Biochemist: The target is a VOC domain-containing protein: MTQAYLEHVNVTVADANKTAALLVDLFDWHIRWSGPARDGGYTVHAGTTDHYLAVYQPSDGQSRNFPKGAPLNHVAIVVDDLDAVEAKVITRGLKPFNHGDYDPGRRFYFFDDNGIEFEIVSYR

The starting nanobody, numbered sequentially along its chain, is: QVQLVESGGALVQPGGSLRLSCAASGFNILFADMRWYRQAPGKEREWVAGIRSLSGRTSYEDSVKGRFTISRDDARNTVYLQMNSLKPEDTAVYYCAAGKWPGPRPPRPKLYWGQGTQVTVSS

Here is the predicted structure of the unmutated complex.
């Protein structure tokens, strides 16, 4: 028995392919799987060998908001080159904010088009 | 059943152009990392170019940058390699490959291969 680890987080979005494409582009992630969800929605798994986001698109086609302070606050991703990822975020028309440079590491945050808050951090 | 069928390999003169095709079946190429490899006689198979699932970001081995272009046609489930300014050192069997997970849960991703198409560049 190895140590328990966080395998995936399920997030609800308006357009699963669009959100998953962002994740692949920003983080050099892969699409692990895609297909129908049991309730008639659609899901795309984007991540690495050991970890992923399960990106869920409900069948009703309605967008959902993730207000600040909801039970799940944000998702944090460690990257090697923070400035390179930030440039991609800006190029995609998203807005980095709350830049931090304190021990350990550097970071910034952004909201995607669904209102999901991402923290991007580098310990390099 | 995952299948990849390459075509378009030919004998061409140096400086010429070719377009290789890779017709895929049994999966949707949009959700796979599609790649081209090549293997020259007596050498190991080497990566040439790739196009990423969904995002479509492309990448190239240094010796082919600016000469080769990978692309995909999602409606035809087909990947292409446009090869321009061909050199004798580009002579090889070219293989299409798909990197994908075989199912929705771990295990590890697998690399699926086509049978290859021969490209020969000689005067």
């Amino acid at each position: 028995m190895t140590q328990a680890y966080l395998e995936h987080v399920n997030v609800t979005v308006a357009d699963a392919n669009k959100t998953a494409a962002l994740l692949v582009d920003l983080f050099d992630w892969h699409i692990r799987w895609s297909g129908p969800a049991r309730d008639g929605g659609y899901t795309v798994h984007a991540g690495t060998t050991d970890h992923y986001l399960a990106v869920y698109q409900p069948s009703d086609g309605q967008s959902r908001n993730f207000p600040k302070g909801a039970p799940l606050n944000h998702v944090a991703i460690v990257v090697d080159d923070l400035d390179a990822v930030e440039a991609k975020v800006i190029t995609r028309g998203l807005k980095p904010f709350n830049h931090g440079d304190y021990d350990p590491g550097r970071r910034f945050y952004f909201f995607d088009d669904n209102g999901i808050e991402f923290e991007i951090v580098s310990y390099r | 059943q995952v299948q990849l069928v390459e075509s378009g390999g030919a004998l061409v003169q140096p400086g010429g152009s070719l377009r290789l095709s890779c017709a895929a079946s049994g999966f949707n190429i949009l959700f796979a990392d599609m790649r081209w490899y090549r293997q020259a006689p007596g050498k190991e198979r080497e990566w040439v170019a790739g196009i990423r699932s969904l995002s479509g970001r492309t990448s190239y081995e240094d010796s082919v940058k600016g000469r080769f272009t990978i692309s995909r046609d999602d409606a035809r489930n087909t990947v292409y390699l446009q090869m321009n300014s061909l050199k004798p050192e580009d002579t090889a069997v070219y293989y299409c490959a798909a990197g994908k997970w075989p199912g929705p849960r771990p295990p590890r991703p697998k690399l699926y291969w086509g049978q290859g198409t021969q490209v020969t560049v000689s005067s």

All structures and binding effects here are computed predictions, with no experimental measurements behind them.

The first candidate carries S53F in the binder's CDR2. What does it do?

Structural biologist: S53 rests against I31 on a target strand. With phenylalanine there, predicted binding is reduced. No reliable binding pose emerges, so I can only infer that the ring is too bulky for the space.

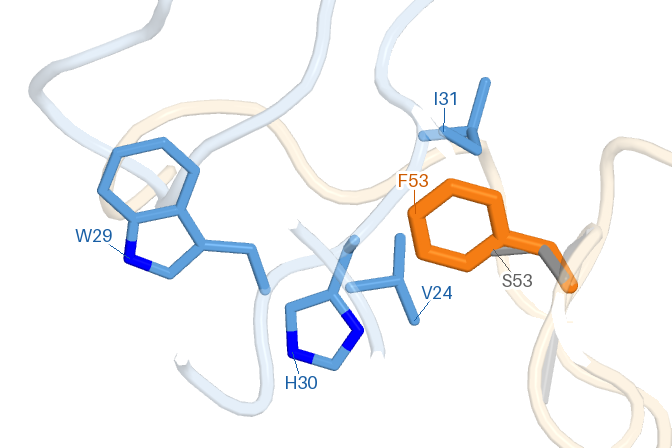
S53F laid onto the earlier design's pose, with the old side chain gray, the new one orange, and target V24, W29, H30 and I31 blue. Here and below, any dashes link polar atoms that lie close in one sampled model; the discussion ignores those that don't recur across predictions.

Biochemist: What about R52L, next door?

Structural biologist: R52 lies against target V24 and D28, forms a salt bridge with D28, and hydrogen-bonds to H30 and the W29 backbone. The substitution is computed to be unfavorable. The binder's placement becomes uncertain, probably because leucine supplies neither the charge nor the hydrogen-bond donors.

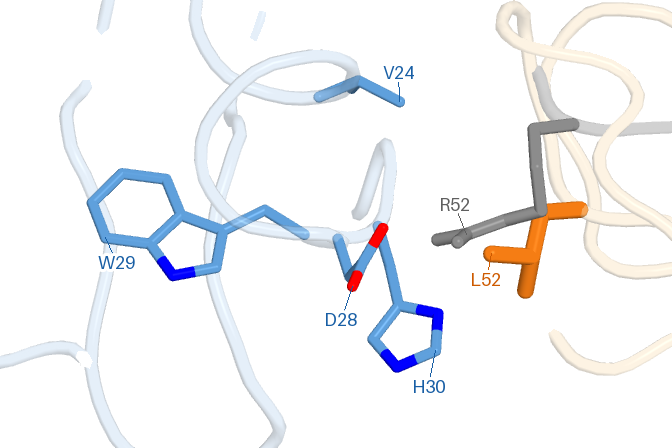
R52L with target V24, D28, W29 and H30.

Biochemist: And removing another arginine, with R105V in CDR3?

Structural biologist: R105 has no lasting contact with the target, and predicted binding is essentially unchanged. Valine finds no partner either, which suggests this side chain matters little. The starting design remains the incumbent.

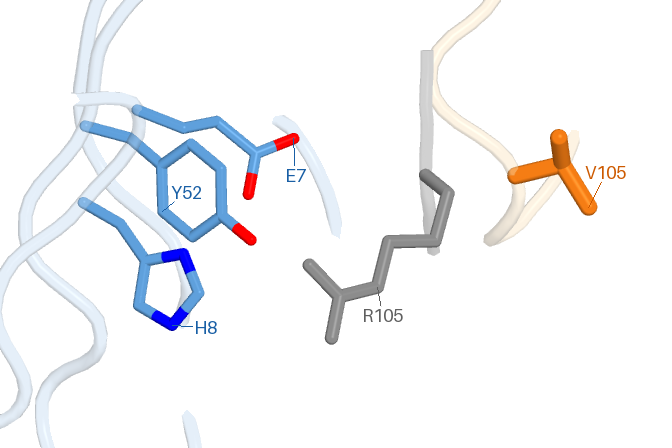
R105V with target E7, H8 and Y52.

Biochemist: How does D33N in CDR1 fare?

Structural biologist: D33 hydrogen-bonds to H30 on a target strand. Despite the similar shape, asparagine is computed to be unfavorable, and it yields no dependable pose. The histidine may prefer a charged carboxylate to a neutral amide.

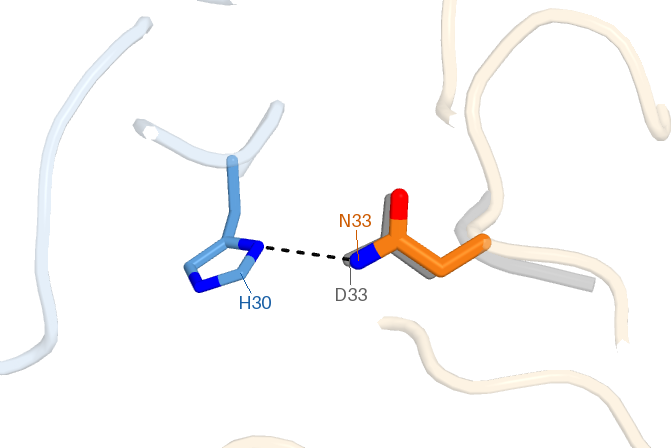
D33N beside target H30.

Biochemist: Back in CDR2, what happens with R52Y?

Structural biologist: This replaces the arginine linking target D28, W29 and H30, and predicted binding is reduced. The new contacts can't be assigned with confidence. Tyrosine can donate a hydrogen bond, but its rigid, neutral ring presumably cannot stand in for a flexible cation.

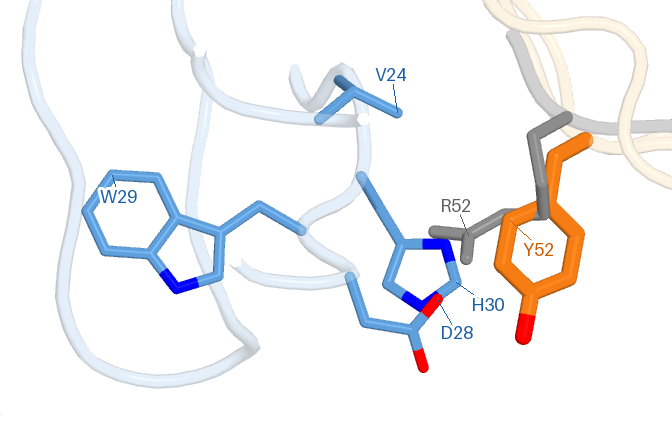
R52Y with target V24, D28, W29 and H30.

Biochemist: What does W101Q do in CDR3?

Structural biologist: W101 lies across target H30 and R32 on the strand, and T48 in a loop. Glutamine is computed to be unfavorable. The complex has no trustworthy pose, plausibly because a slim polar side chain cannot cover the surface that the indole does.

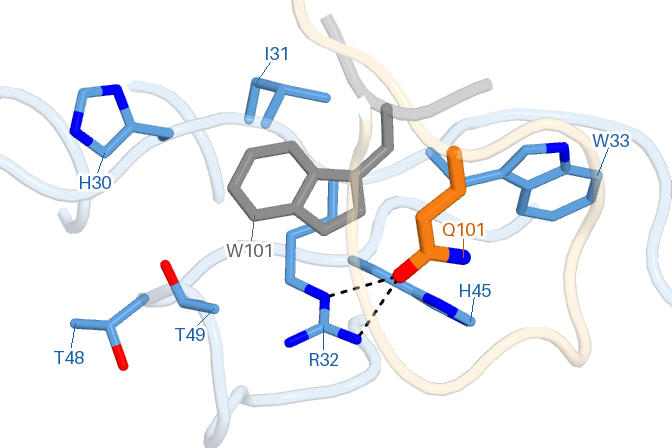
W101Q among target H30, I31, R32, W33, H45, T48 and T49.

Biochemist: And D33H?

Structural biologist: The aspartate that bonds to target H30 is replaced, and predicted binding is reduced, with the pose left in doubt. Histidine and asparagine can both form hydrogen bonds, so their shared lack of negative charge may be the problem.

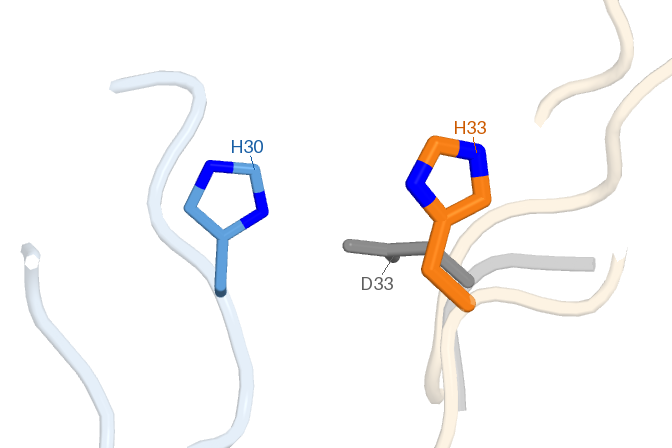
D33H beside target H30.

Biochemist: How does R52K compare with the incumbent?

Structural biologist: The incumbent is still the starting design, with R52 engaging target V24, D28, W29 and H30. Lysine is computed to be favorable and is carried forward. It packs less against D28 but retains the salt bridge, the hydrogen bonds and the V24 contact. Given the leucine and tyrosine results, I infer that the site wants a positive donor and accommodates lysine's compact tip better.

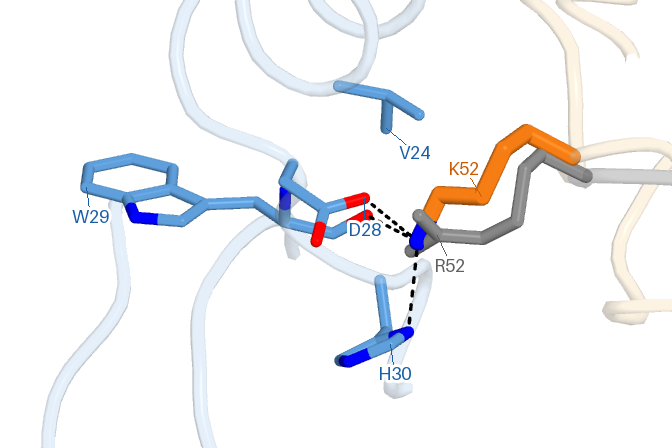
R52K with target V24, D28, W29 and H30.

Biochemist: With K52 in place, what does W101Q do?

Structural biologist: Here W101 touches target I31 as well as H30, R32 and T48. Predicted binding is greatly reduced, and no convincing pose is found. The broad ring appears to matter with either basic residue at binder position 52.

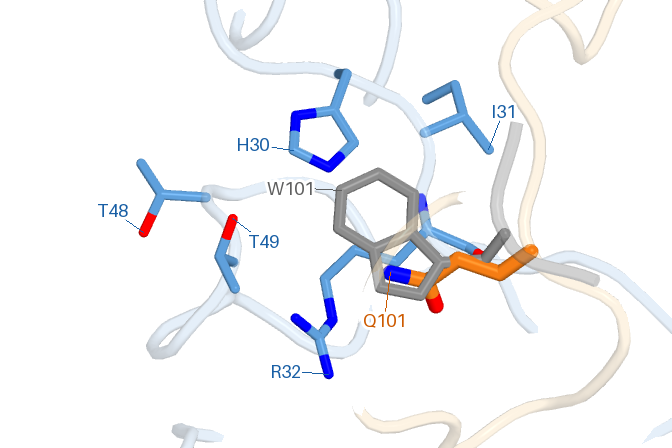
W101Q with target H30, I31, R32, T48 and T49.

Biochemist: What about S55A in CDR2?

Structural biologist: S55 sits against V24 and D25 on a target helix. Predicted binding is improved, making this candidate the incumbent. Alanine touches the same residues, while binder W101 loses its contact with target I31. A hydroxyl with no hydrogen bond to the target may be costly to bury there, and alanine would avoid that cost.

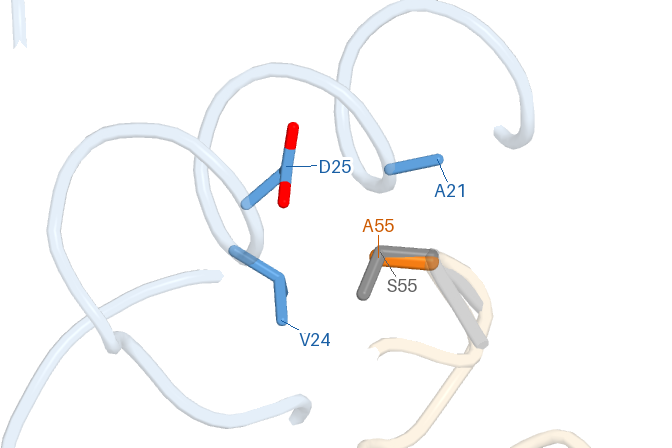
S55A with target A21, V24 and D25.

Biochemist: Does P104V in CDR3 make a difference?

Structural biologist: P104 leans on target W33. The substitution leaves predicted binding about the same, so the incumbent keeps proline. Valine makes no persistent contact, and binder W101 loses target T48, so those contacts seem dispensable here.

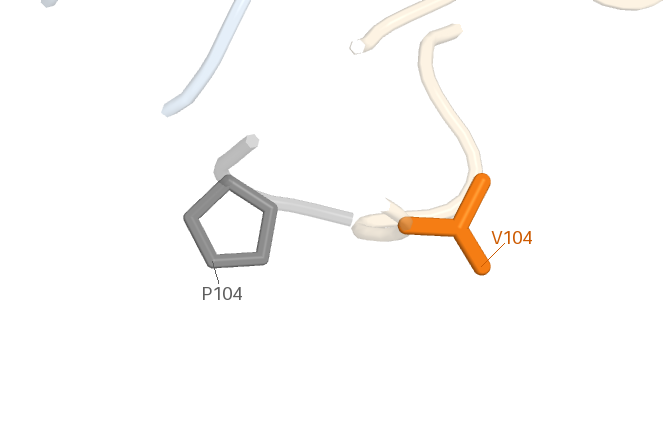
P104V with the old binder laid onto the new pose and no target residue near enough to draw.

Biochemist: The next candidate is F31T/R108P. How does it fare?

Structural biologist: F31 in CDR1 nestles against target N17, I31 and S34, while R108 in CDR3 just grazes target T49. The pair is computed to be strongly unfavorable. Threonine only brushes I31 and S34, proline has no stable contact, and binder S53 loses target I31. Losing the phenyl ring's packing is a likely cause, but proline could also distort CDR3, and the effects aren't separated.

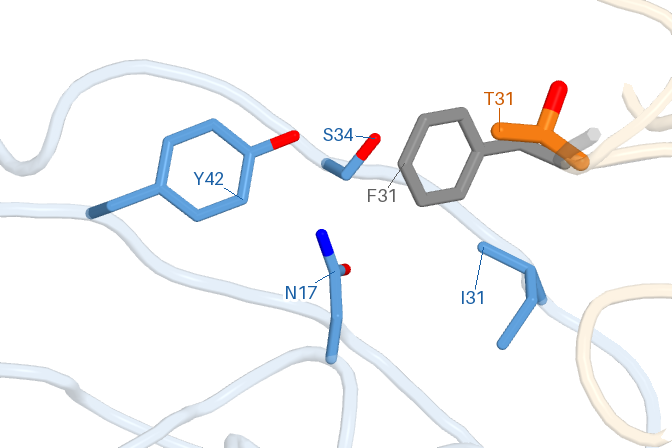
F31T with target N17, I31, S34 and Y42.

Biochemist: And G99Y, early in CDR3?

Structural biologist: G99 has no regular partner on the target. Tyrosine is computed to be favorable and joins the incumbent. Its ring settles against target H30, and binder K52 regains its packing with target D28. It probably fills empty space beside a histidine that the binder's D33, K52 and W101 already engage.

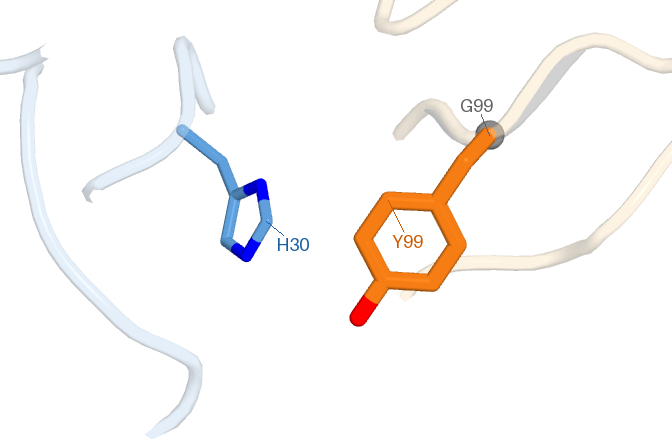
G99Y beside target H30.

Biochemist: What comes of A55G/P106S?

Structural biologist: A55 now contacts target A21, V24 and D25, whereas P106 in CDR3 makes no consistent contact. Predicted binding is improved, and both substitutions are kept. Glycine gives up the helix contacts, and serine lightly touches target R32. Binder K52 gains a hydrogen bond to the target's D28 backbone, while binder S53 loses target I31. Freer loops may let K52 seat better, but neither substitution can be credited alone.

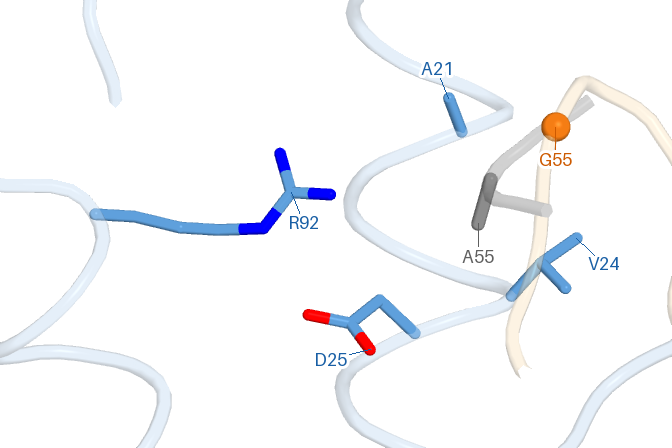
A55G with target A21, V24, D25 and R92.

Biochemist: How about W101D?

Structural biologist: In this incumbent, W101 spans target H30, R32, T48 and T49. Aspartate is computed to be highly unfavorable. It hydrogen-bonds to H30 and touches R32, but the binder's D33 and K52 lose their own bonds to H30, and binder P109 shifts from T49 to H30. One new polar bond apparently cannot repay the lost aromatic surface and the disrupted network.

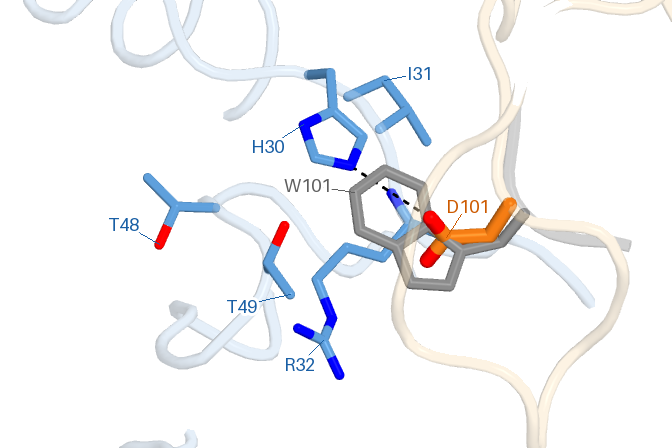
W101D with target H30, I31, R32, T48 and T49.

Biochemist: What is the result for L54V/Y99V?

Structural biologist: L54 in CDR2 fits between the target helix, at N17, A20 and A21, and strand residue I31. Y99 rests on target H30. Predicted binding is sharply reduced, and the binder cannot be placed reliably. The shorter, branched valines may fail to reach those surfaces, though I can't say which costs more.

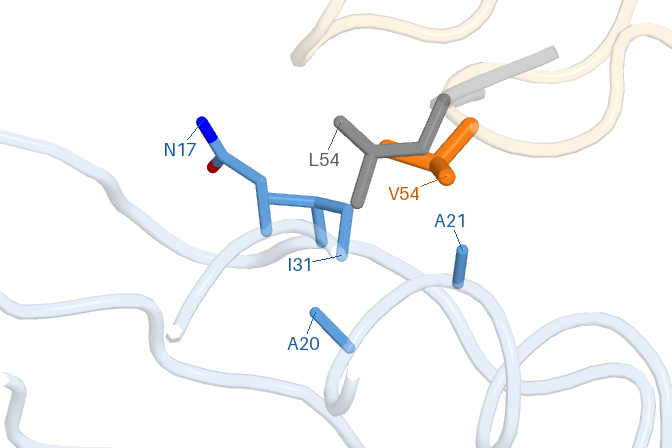
L54V with target N17, A20, A21 and I31.

Biochemist: And N28T/G55S?

Structural biologist: Neither N28 in CDR1 nor G55 holds a steady contact with the target. Together the substitutions are computed to be unfavorable. Threonine remains without a partner, the new serine meets target D25, and binder S53 regains target I31. However, binder K52 loses its bond to the target's D28 backbone, and binder P109 loses target T49. That fits serine being poorly suited to position 55, although N28T may contribute.

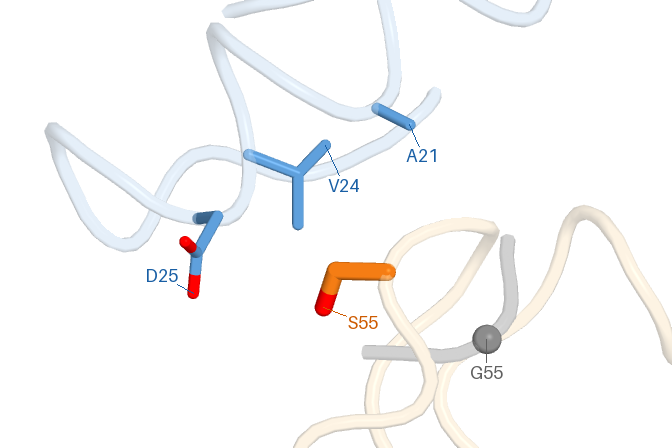
G55S with target A21, V24 and D25.

Biochemist: What does Y99F show?

Structural biologist: Y99 lies against target H30, and without its hydroxyl, predicted binding is practically unchanged. Phenylalanine keeps that contact, though binder P109 loses target T49. The ring therefore seems to be the useful part. The incumbent retains tyrosine.

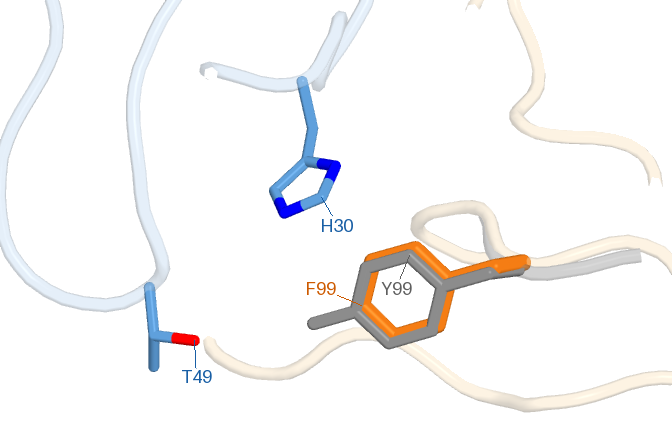
Y99F with target H30 and T49.

Biochemist: Which design ranks highest overall?

Structural biologist: The one carrying R52K/S55G/G99Y/P106S. Its predicted binding is greatly improved over the start, and its interface is modelled with confidence. Its sequence is: QVQLVESGGALVQPGGSLRLSCAASGFNILFADMRWYRQAPGKEREWVAGIKSLGGRTSYEDSVKGRFTISRDDARNTVYLQMNSLKPEDTAVYYCAAYKWPGPRSPRPKLYWGQGTQVTVSS

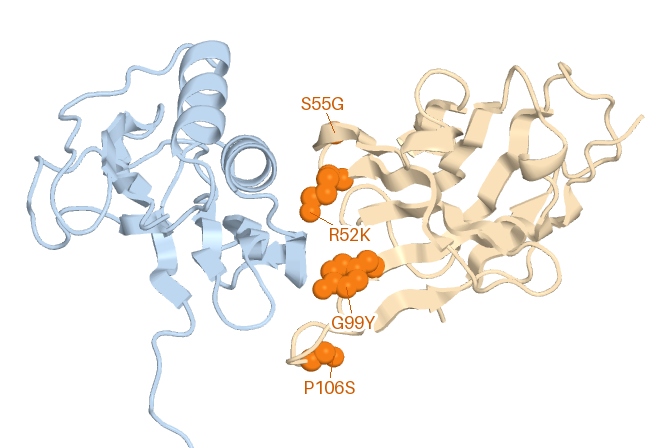
The whole final complex, with the target pale blue, the binder pale orange, and side chains that differ from the start as orange spheres.

Biochemist: So what does this target want from a binder?

Structural biologist: The predictions favor surrounding target H30 with both polar and aromatic partners. On the binder, that means aspartate at 33, tryptophan at 101, and tyrosine or phenylalanine at 99. Position 52 calls for a positive donor, preferably lysine, which also reaches target D28 and the W29 backbone.

They also favor keeping the hydrophobic F31 and L54 against target N17 and I31, although the evidence for each comes from paired substitutions. At binder position 55, facing the helix, alanine outranks serine, and glycine does better still when accompanied by P106S. In the final model, binder R57 and R108 form salt bridges with target D25 and D50 respectively, but neither is tested alone, and R57 also sits near the like charge of target K88.

The changes to avoid are neutralizing binder position 33 or 52, putting a bulky ring at 53, and placing a smaller polar residue at 101. Shrinking 31 or 54 also looks risky, whereas 104 and 105 each accept valine with little predicted effect.